Replacements in a minibinder against an AB hydrolase-1 domain-containing protein

The binder covers an extended surface on an AB hydrolase-1 domain-containing protein from Streptosporangiaceae: a largely nonpolar strand, the face of a neighboring helix, and a hydrophobic patch bordered by loops. All structures and effects on binding described here come from computation, not experiment.

Target sequence: MISNGATGNPKVKGLVYVAAYALNEGESVAAANALGGGHTDVTDHLIVRPYPGAAPGDGDAYIDPAYFHRLFAQDLPRSTTGVMAATQRPGALAALVTPSGPPAWKSVPSWYLVARQDRIIPPEAERAMAKRAGATTVEIDSSHVAMMSHPDVVTKLILRAAR

Starting binder sequence: QLTFDVDKDDPEALREILRNAPRDAATGEDGDEVPYIDIRVRRKDRVTLVRVPDPLRPFSSSGSLSLEDDQ

Folding the sequences together gives this model.
């Protein structure tokens, strides 16, 4: 116990992925999107701002606000998604192809919530990742932001995983 | 670091965190600006790590959930 937290050193005994990448070692987000025959249009609707020193074609990316509701949060009110789109922070485009380290799901049991209308991570890819991880899986009709649109279902899953 | 204690905290607090996408939740081990929100759900000396999308940063950086001790 390093760092011995002041709490008696809690140990991770479970993982919950809510419409999130459960990557394998060496896998990138871009590669994972194609799992299960998946496809996302999100890369067609990015605004990219190169920063000083960025490699050619790289930069800070965010979803074009005109497409944000449709791609990211189509089951939330437009007044909410409008604010989200206007306040989004960019992500590094290079992160899409960055290889992942060793996955925690090989070490502890996991739960996965699949969002059937997810247009950021294709639901086919979510299913493939959940199956590969051996995760206990729940599927719901939701956008990518299932924790915002269905907080009761997500809370139940988390508490069940934390028993 | 965002933490919820199953035995001490009200489940409504967790629901509100999820519904409102907490703005101050750093999700990296060192406070890096990562494109997801990690919640540490604690029950006694056990932790369940929860990863949800970050509504302020639509792209996830790649990376597995870490199995590091809390500190």
């Amino acid at each position: 116990m390093i760092s011995n937290g002041a709490t008696g050193n809690p140990k991770v005994k479970g993982l919950v992925y809510v419409a999130a990448y459960a990557l394998n070692e060496g896998e990138s987000v871009a590669a994972a999107n194609a799992l299960g025959g998946g496809h996302t249009d999100v890369t067609d609707h990015l605004i990219v701002r190169p920063y000083p020193g960025a490699a050619p074609g790289d930069g800070d990316a965010y979803i074009d606000p005109a497409y944000f509701h449709r791609l990211f949060a189509q089951d939330l009110p437009r007044s909410t998604t409008g604010v989200m789109a206007a306040t989004q922070r960019p992500g590094a485009l290079a992160a899409l192809v960055t290889p992942s380290g060793p996955p925690a799901w090989k070490s502890v049991p996991s739960w996965y919530l699949v969002a059937r209308q997810d247009r950021i991570i294709p639901p086919e890819a979510e299913r493939a990742m959940a199956k590969r991880a051996g995760a206990t899986t729940v599927e719901i009709d939701s956008s990518h932001v299932a924790m915002m649109s269905h907080p009761d279902v997500v809370t139940k899953l988390i508490l069940r995983a934390a028993r | 670091q965002l933490t919820f204690d199953v035995d001490k905290d009200d489940p409504e607090a967790l629901r509100e965190i999820l519904r409102n996408a907490p703005r101050d939740a750093a999700t990296g081990e060192d406070g890096d600006e990562v494109p997801y929100i990690d919640i540490r759900v604690r029950r006694k000396d056990r932790v369940t790590l929860v990863r949800v999308p970050d509504p302020l940063r639509p792209f996830s950086s790649s990376g597995s959930l870490s199995l590091e001790d809390d500190q």

In the 71-residue starting design, the third strand pairs its backbone with the target between target Lys11 and Val18. The first helix lies against the target helix bearing Val154 and Ile158, and a loop carries binder Pro58 and Phe59 onto the hydrophobic patch. Each variant is made from the baseline, the best design so far. Residues belong to the binder unless assigned to the target.

1. For the variant with alanine in place of Val34 and proline in place of Ser62, predicted affinity holds steady. Position 34 makes no lasting target contact with either side chain. Loop residue Ser62 only grazes the surface, and Pro62 settles against target Ser100 without evident gain. The baseline is unchanged.

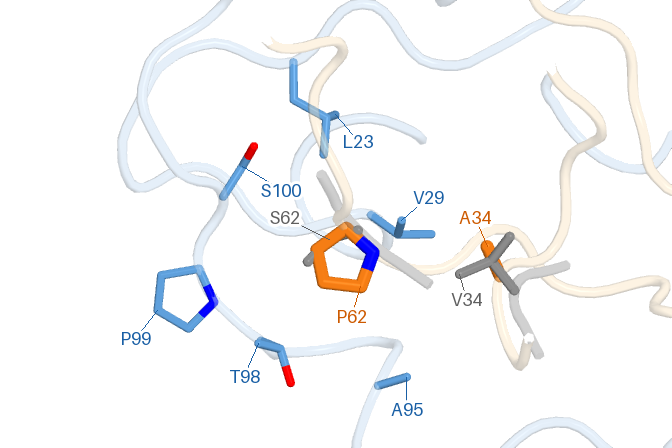
Proline in place of Ser62 and alanine in place of Val34, with old side chains gray, new ones orange, and target residues, including Thr98 and Ser100, blue. The close-ups each come from a single predicted structure, whose polar contacts are dashed; some don't hold up in repeat predictions, and the text doesn't count them.

2. For modelled binding, leucine in place of Arg57 with proline in place of Ser62 is neutral. Leu57 removes a positive loop charge close to target Arg89, but gives up packing there and a hydrogen bond to the backbone of target Pro90. These effects may cancel. Neither replacement is kept.

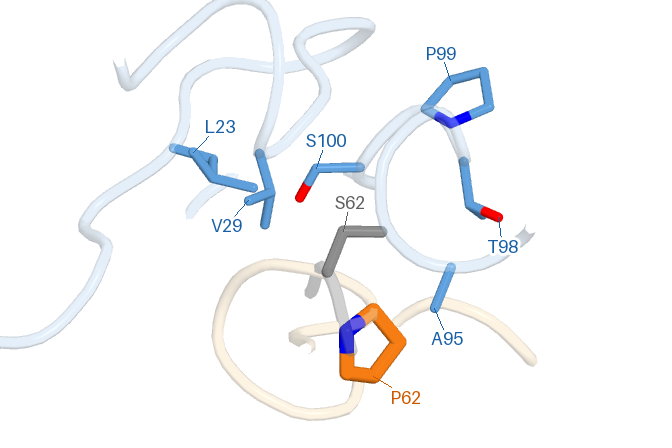
Proline in place of Ser62, shown with target Leu23, Thr98 and Ser100.

3. Engineered into the baseline, alanine in place of Leu18, leucine in place of Phe59 and glycine in place of Ser60 loosen predicted binding. Helix residue Leu18 contacts target Met147, Val154, Thr155 and Ile158, whereas alanine scarcely reaches the first of these. In the loop, position 59 loses target Leu96 and position 60 loses target Tyr21. Reduced packing probably accounts for the decline, and the variant is set aside.

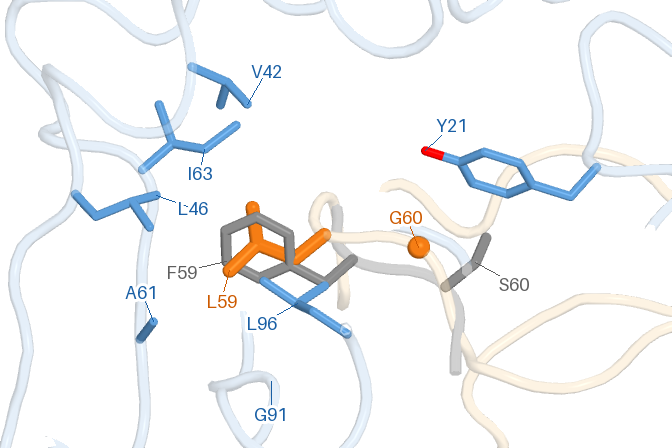
Leucine in place of Phe59 and glycine in place of Ser60, with target Tyr21, Leu46, Ala61 and Leu96.

4. Phenylalanine in place of Arg43 with valine in place of Leu67 gives no predicted change from the baseline, which stands. Phe43, on the second strand, rests against target Arg163, while the shorter Val67 loses target Val12 and Ala104. The gain may offset the loss.

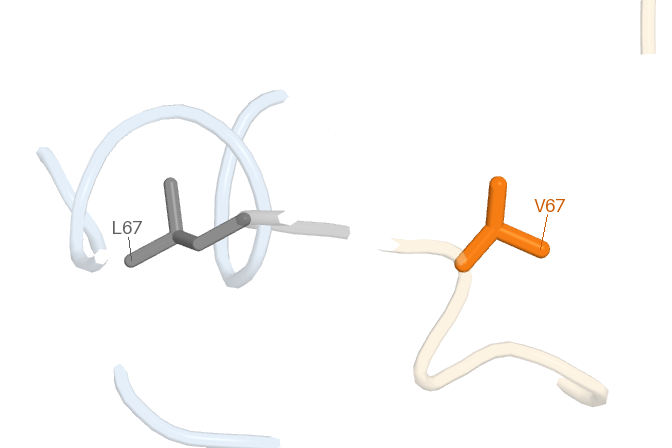
Valine in place of Leu67, with the old binder overlaid on the new pose and no target residue near enough to draw.

5. For the variant with glutamate in place of Gly63 and asparagine in place of Ser66, computed affinity stays level. The original loop residues have little or no target contact, and neither new side chain finds a steady partner. The baseline is retained.

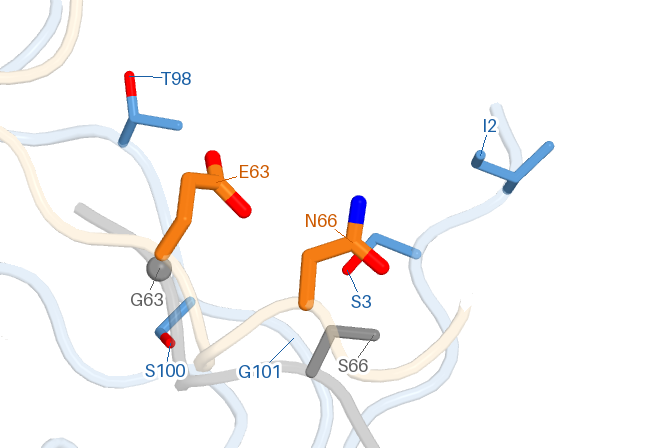
Glutamate in place of Gly63 and asparagine in place of Ser66, with target Ile2, Thr98 and Ser100.

6. For predicted binding, tyrosine in place of Leu18 with leucine in place of Phe59 is neutral. In a shifted pose, Tyr18 keeps target Met147 and Val154 and hydrogen-bonds to target Thr155. Leu59 trades target Leu96 for target Tyr62 and Ile63. Both positions appear to accept another large, mostly nonpolar side chain, but the pair is not adopted.

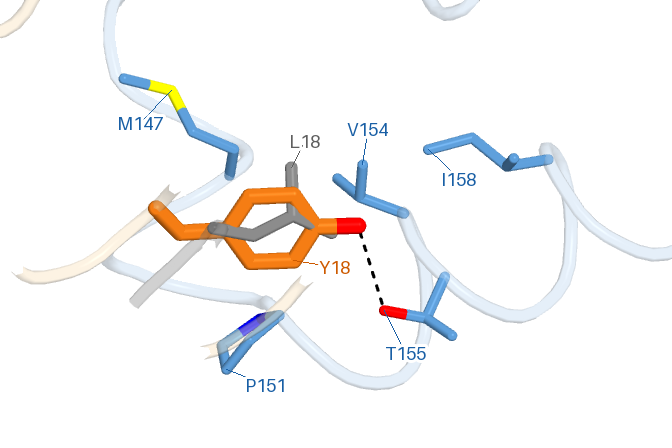
Tyrosine in place of Leu18, with target Met147, Pro151, Val154 and Thr155.

7. Built into the baseline, isoleucine in place of Lys8, proline in place of Ser60 and tyrosine in place of Asp70 tighten modelled binding. Ile8 meets target Ala162 and Arg163, where lysine had no stable contact. Pro60 exchanges target Tyr21 for target Ala95 and Leu96, and forms a backbone hydrogen bond with target Ala92. Position 70 stays off the target. Added nonpolar contact from the loops plausibly helps, although the pose shifts and no replacement is isolated. This variant becomes the baseline.

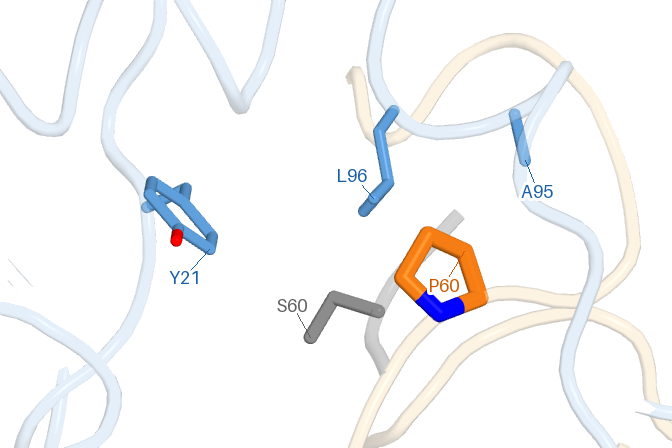
Proline in place of Ser60, with target Tyr21, Ala95 and Leu96.

8. Tyrosine in place of Asp45 with valine in place of Ser66 gives a large predicted regression from the baseline. Tyr45 touches target Ala162 but loses the backbone hydrogen bond to target Lys11, where strand pairing begins. Val66 swaps a hydrogen bond to the backbone of target Pro102 for contact with target Ala6 and Val12. The pose moves, suggesting that one or both polar residues help position their loops. Both replacements are dropped.

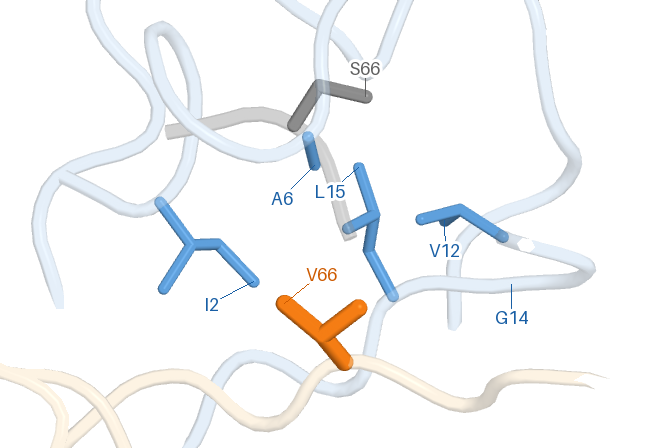
Valine in place of Ser66 near target Ala6 and Val12, with the old binder overlaid on the new pose.

9. For the variant with lysine in place of Arg57 and leucine in place of Ser61, predicted affinity holds steady. Lys57 loses the hydrogen bond to target Pro90 and most contact with target Arg89. Leu61 keeps target Gly91 and adds target Ala95, which binder Pro60 leaves as the pose shifts. The exchange appears even, and the baseline stays.

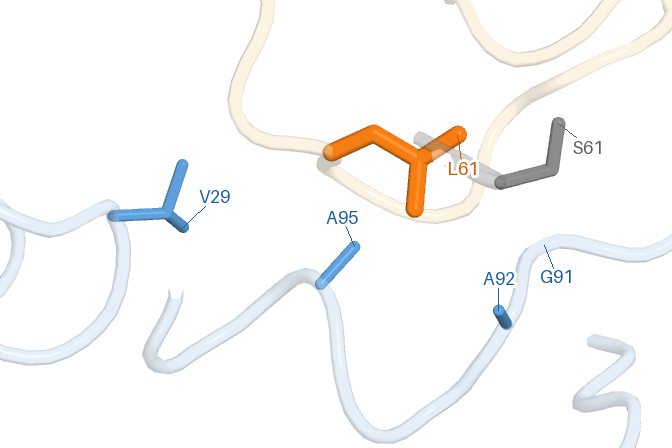
Leucine in place of Ser61 near target Gly91 and Ala95, with the old binder overlaid on the new pose.

10. For computed binding, glycine in place of Asp45 with aspartate in place of Ser64 is detrimental. Where serine only skims the target, Asp64 contacts target Ser100 and hydrogen-bonds to the backbone of target Gly101. However, Gly45 loses the backbone bond to target Lys11, and binder Pro60 loses its bond to target Ala92. The losses seem to dominate, and the pair is not kept.

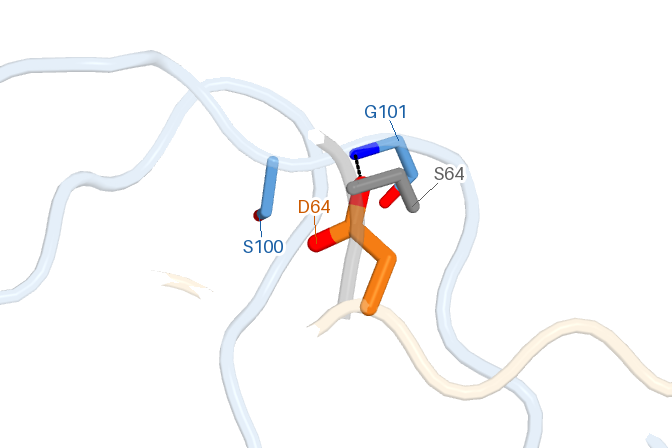
Aspartate in place of Ser64 beside target Ser100 and Gly101, with the old binder overlaid on the new pose.

11. Introduced into the baseline, lysine in place of Pro55, glycine in place of Leu56 and asparagine in place of Ser66 loosen predicted binding. Lys55 trades target Met147 for target Met84. Gly56 retains its backbone bond to target Arg89 but has no side chain to cover target Met84 and Thr87, and Asn66 loses the bond to target Pro102. A more flexible, less hydrophobic loop may underlie the decline and the shifted pose. The baseline is unchanged.

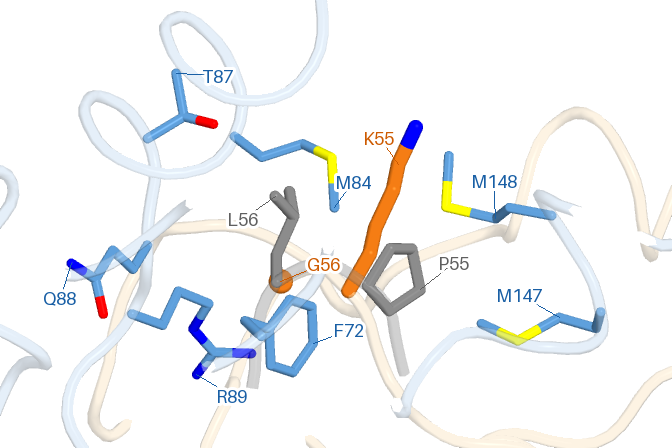
Lysine in place of Pro55 and glycine in place of Leu56, with target Met84, Thr87, Arg89 and Met147.

12. Tryptophan in place of Arg40, isoleucine in place of Val47 and leucine in place of Gly63 give a modelled regression from the baseline. Neither Trp40 nor Leu63 turns its added bulk into firm contact. Ile47 preserves the strand pairing but exchanges packing with target Pro10 for target Lys11. The pose shifts and binder Tyr36 leaves target Ala20 and Tyr21, so the cost may be indirect. The variant is discarded.

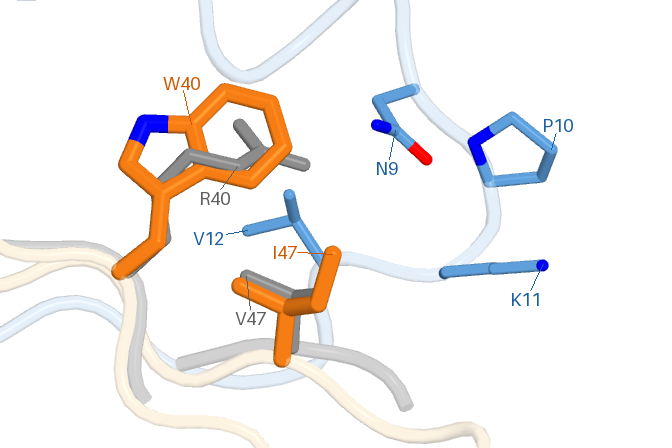
Isoleucine in place of Val47 and tryptophan in place of Arg40, with target Asn9 to Val12.

13. For the variant with isoleucine in place of both Ala25 and Val41, predicted affinity declines. Helix position 25 loses its backbone hydrogen bond to target Arg89, as does nearby binder Gly28. Strand position 41 moves from target Ala162 to target Ile158. A β-branched residue may disturb the end of the helix, though its effect is not isolated. Neither replacement is carried forward.

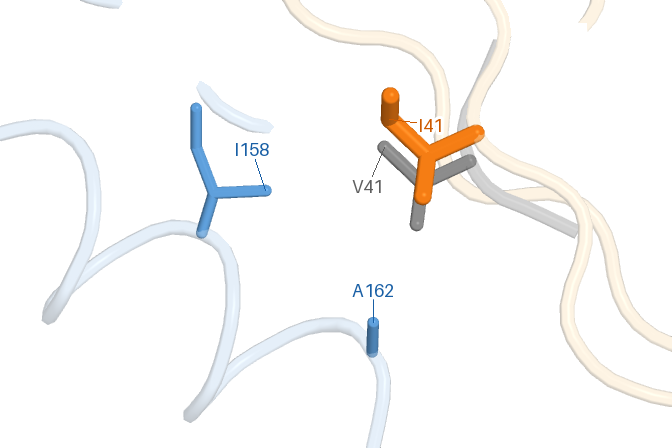
Isoleucine in place of Val41, with target Ile158 and Ala162.

14. For modelled binding, alanine in place of Val50 with aspartate in place of Ser64 is beneficial. Ala50, in the paired strand, still reaches target Val16 and Ile158. Asp64 turns a glancing contact into hydrogen bonds with target Ser100 and the backbone of target Gly101, as suits a carboxylate acceptor. Because Asp64 also occurs in the unfavorable variant 10, its partner replacement seems to matter, and the credit belongs to the pair. This variant becomes the baseline.

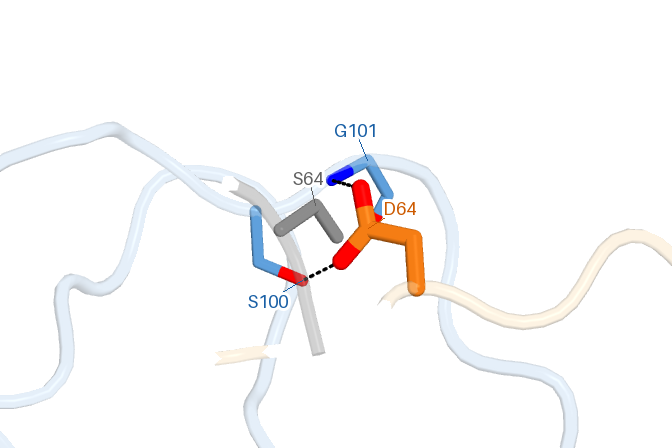
Aspartate in place of Ser64 next to target Ser100 and Gly101, with the old binder overlaid on the new pose.

15. Engineered into the baseline, methionine in place of Leu49 and alanine in place of Asp54 greatly loosen predicted binding. Met49 keeps its strand hydrogen bonds but leaves target Leu15 for target Ile2 and Val12. Loop position 54 has only marginal contact either way. Poorer packing or an altered loop may contribute, but the contacts do not explain so large a loss. The baseline stands.

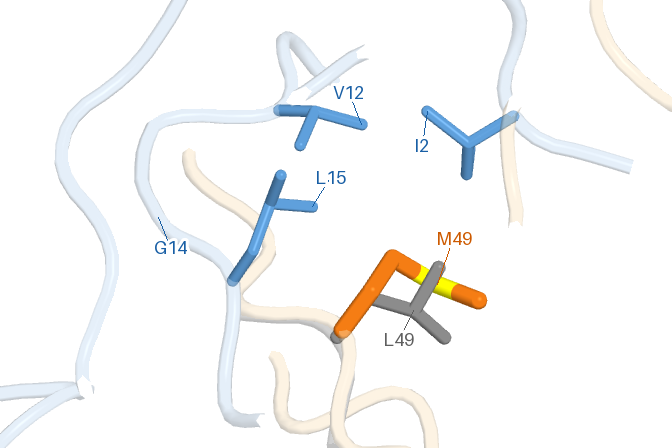
Methionine in place of Leu49, with target Ile2, Val12, Gly14 and Leu15.

16. Arginine in place of Val47, isoleucine in place of Val52 and proline in place of Ser62 give no computed change from the baseline. Arg47 keeps the backbone pairing and contact with target Pro10 and Val12, presumably through its aliphatic stem. Ile52 retains target Val18 and Met147, while position 62 moves from target Leu23 to target Val29 and Ala95. None is adopted.

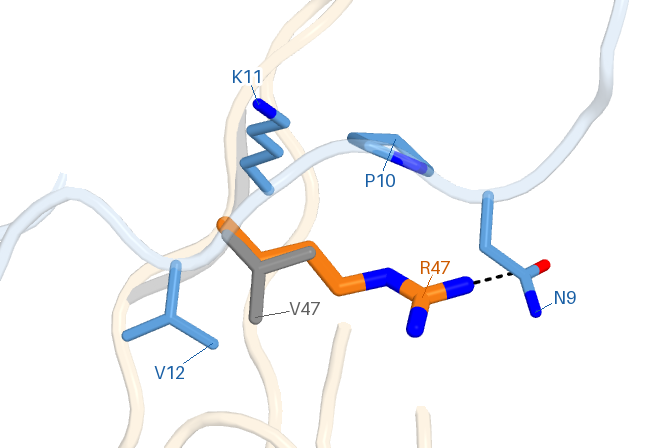
Arginine in place of Val47, with target Asn9 to Val12.

17. For the variant with isoleucine in place of Tyr36, tyrosine in place of Leu49 and leucine in place of Phe59, predicted affinity declines sharply. Ile36, on the second strand, loses target Ala20 and the hydrogen bond to the backbone of target Tyr21. Tyr49 leaves target Leu15 for target Val12, and Leu59 no longer reaches target Gly91, Ala92, Leu93 or Leu96. Leu59 is tolerated in variant 6, on an earlier baseline, so positions 36 and 49 may matter more. The variant is set aside.

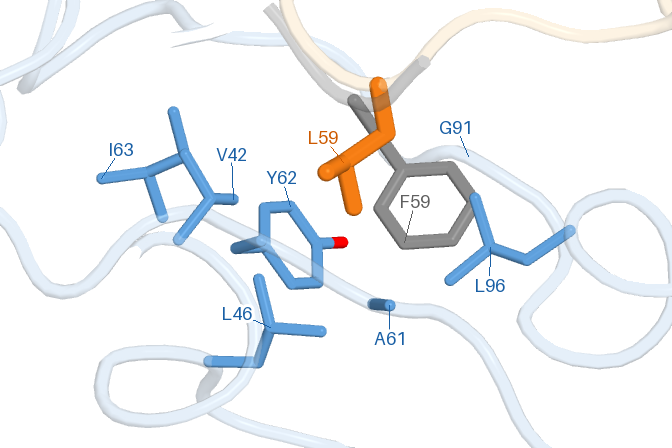
Leucine in place of Phe59, with target Leu46, Ala61, Tyr62 and Leu96.

18. For computed binding, the combination of lysine in place of Leu18, glutamine in place of Arg46 and serine in place of Asp54 is strongly detrimental. Lys18 forms a salt bridge with target Asp152 but abandons target Val154. Gln46 keeps target Lys13, and position 54 remains peripheral. Lost hydrophobic contact may contribute, and the parallel with variant 15 suggests a role for Asp54 that its target contacts do not reveal. The baseline is retained.

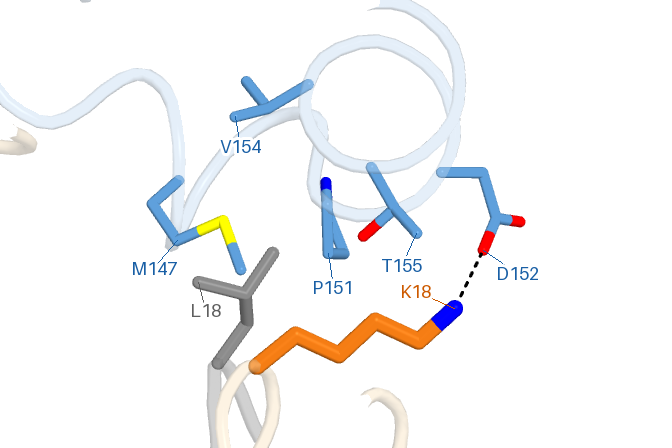
Lysine in place of Leu18, with target Pro151, Asp152 and Val154.

19. Built into the baseline, histidine in place of Arg15 and tryptophan in place of Asp45 loosen modelled binding. His15, in the helix, keeps target Thr155 and adds a hydrogen bond to target Asp152. Position 45 only brushes target Lys11 with either residue. These contacts do not explain the decline, although binder Ala26 also loses its bond to target Arg89. Neither replacement is kept.

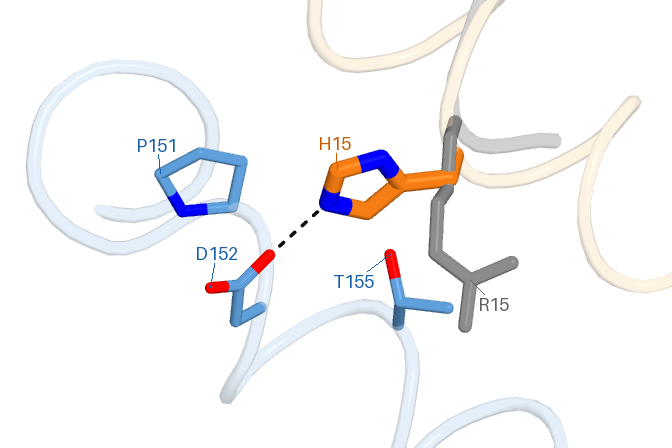
Histidine in place of Arg15, with target Pro151, Asp152 and Thr155.

The best design overall is variant 14, which has a confidently modelled interface and is predicted to bind better than the starting design. It carries isoleucine in place of Lys8, alanine in place of Val50, proline in place of Ser60, aspartate in place of Ser64 and tyrosine in place of Asp70.

Final binder sequence: QLTFDVDIDDPEALREILRNAPRDAATGEDGDEVPYIDIRVRRKDRVTLARVPDPLRPFPSSGDLSLEDYQ

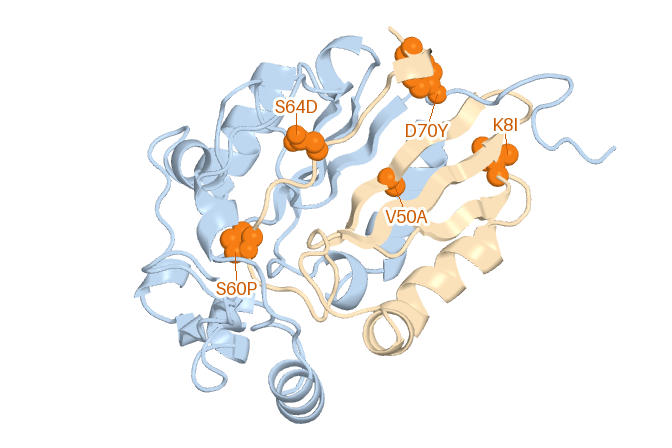
The final complex, with the target pale blue, the binder pale orange and side chains that differ from the start as orange spheres.

The predictions favor a binder whose positions 47, 49 and 51 pair through the backbone with the target strand. Leucine is preferred at 49, against target Leu15, while alanine suffices at 50, valine or isoleucine serves at 52, and 47 accepts arginine. Along the target helix, the favored design places nonpolar side chains at 8, 11, 14 and 18, with tyrosine also tolerated at 18.

In the long loop, the predictions favor Pro55, Leu56, Pro58, a large nonpolar residue at 59 and Pro60 over the hydrophobic patch. Polar contacts complete the interface: Asp64 with target Ser100 and Gly101, Tyr36 with the backbone of target Tyr21, and Asp30 and the backbone at the end of the binder helix with target Arg89.

The predictions disfavor alanine or lysine at 18, isoleucine at 25, and loss of the packing side chains at 36, 55 and 56. Every variant that replaces Asp45, Leu49 or Asp54 also fares worse, although both aspartates hardly meet the target in the final model. These preferences are inferred from combined replacements, but they suggest that sparse target contact alone does not make a residue safe to change.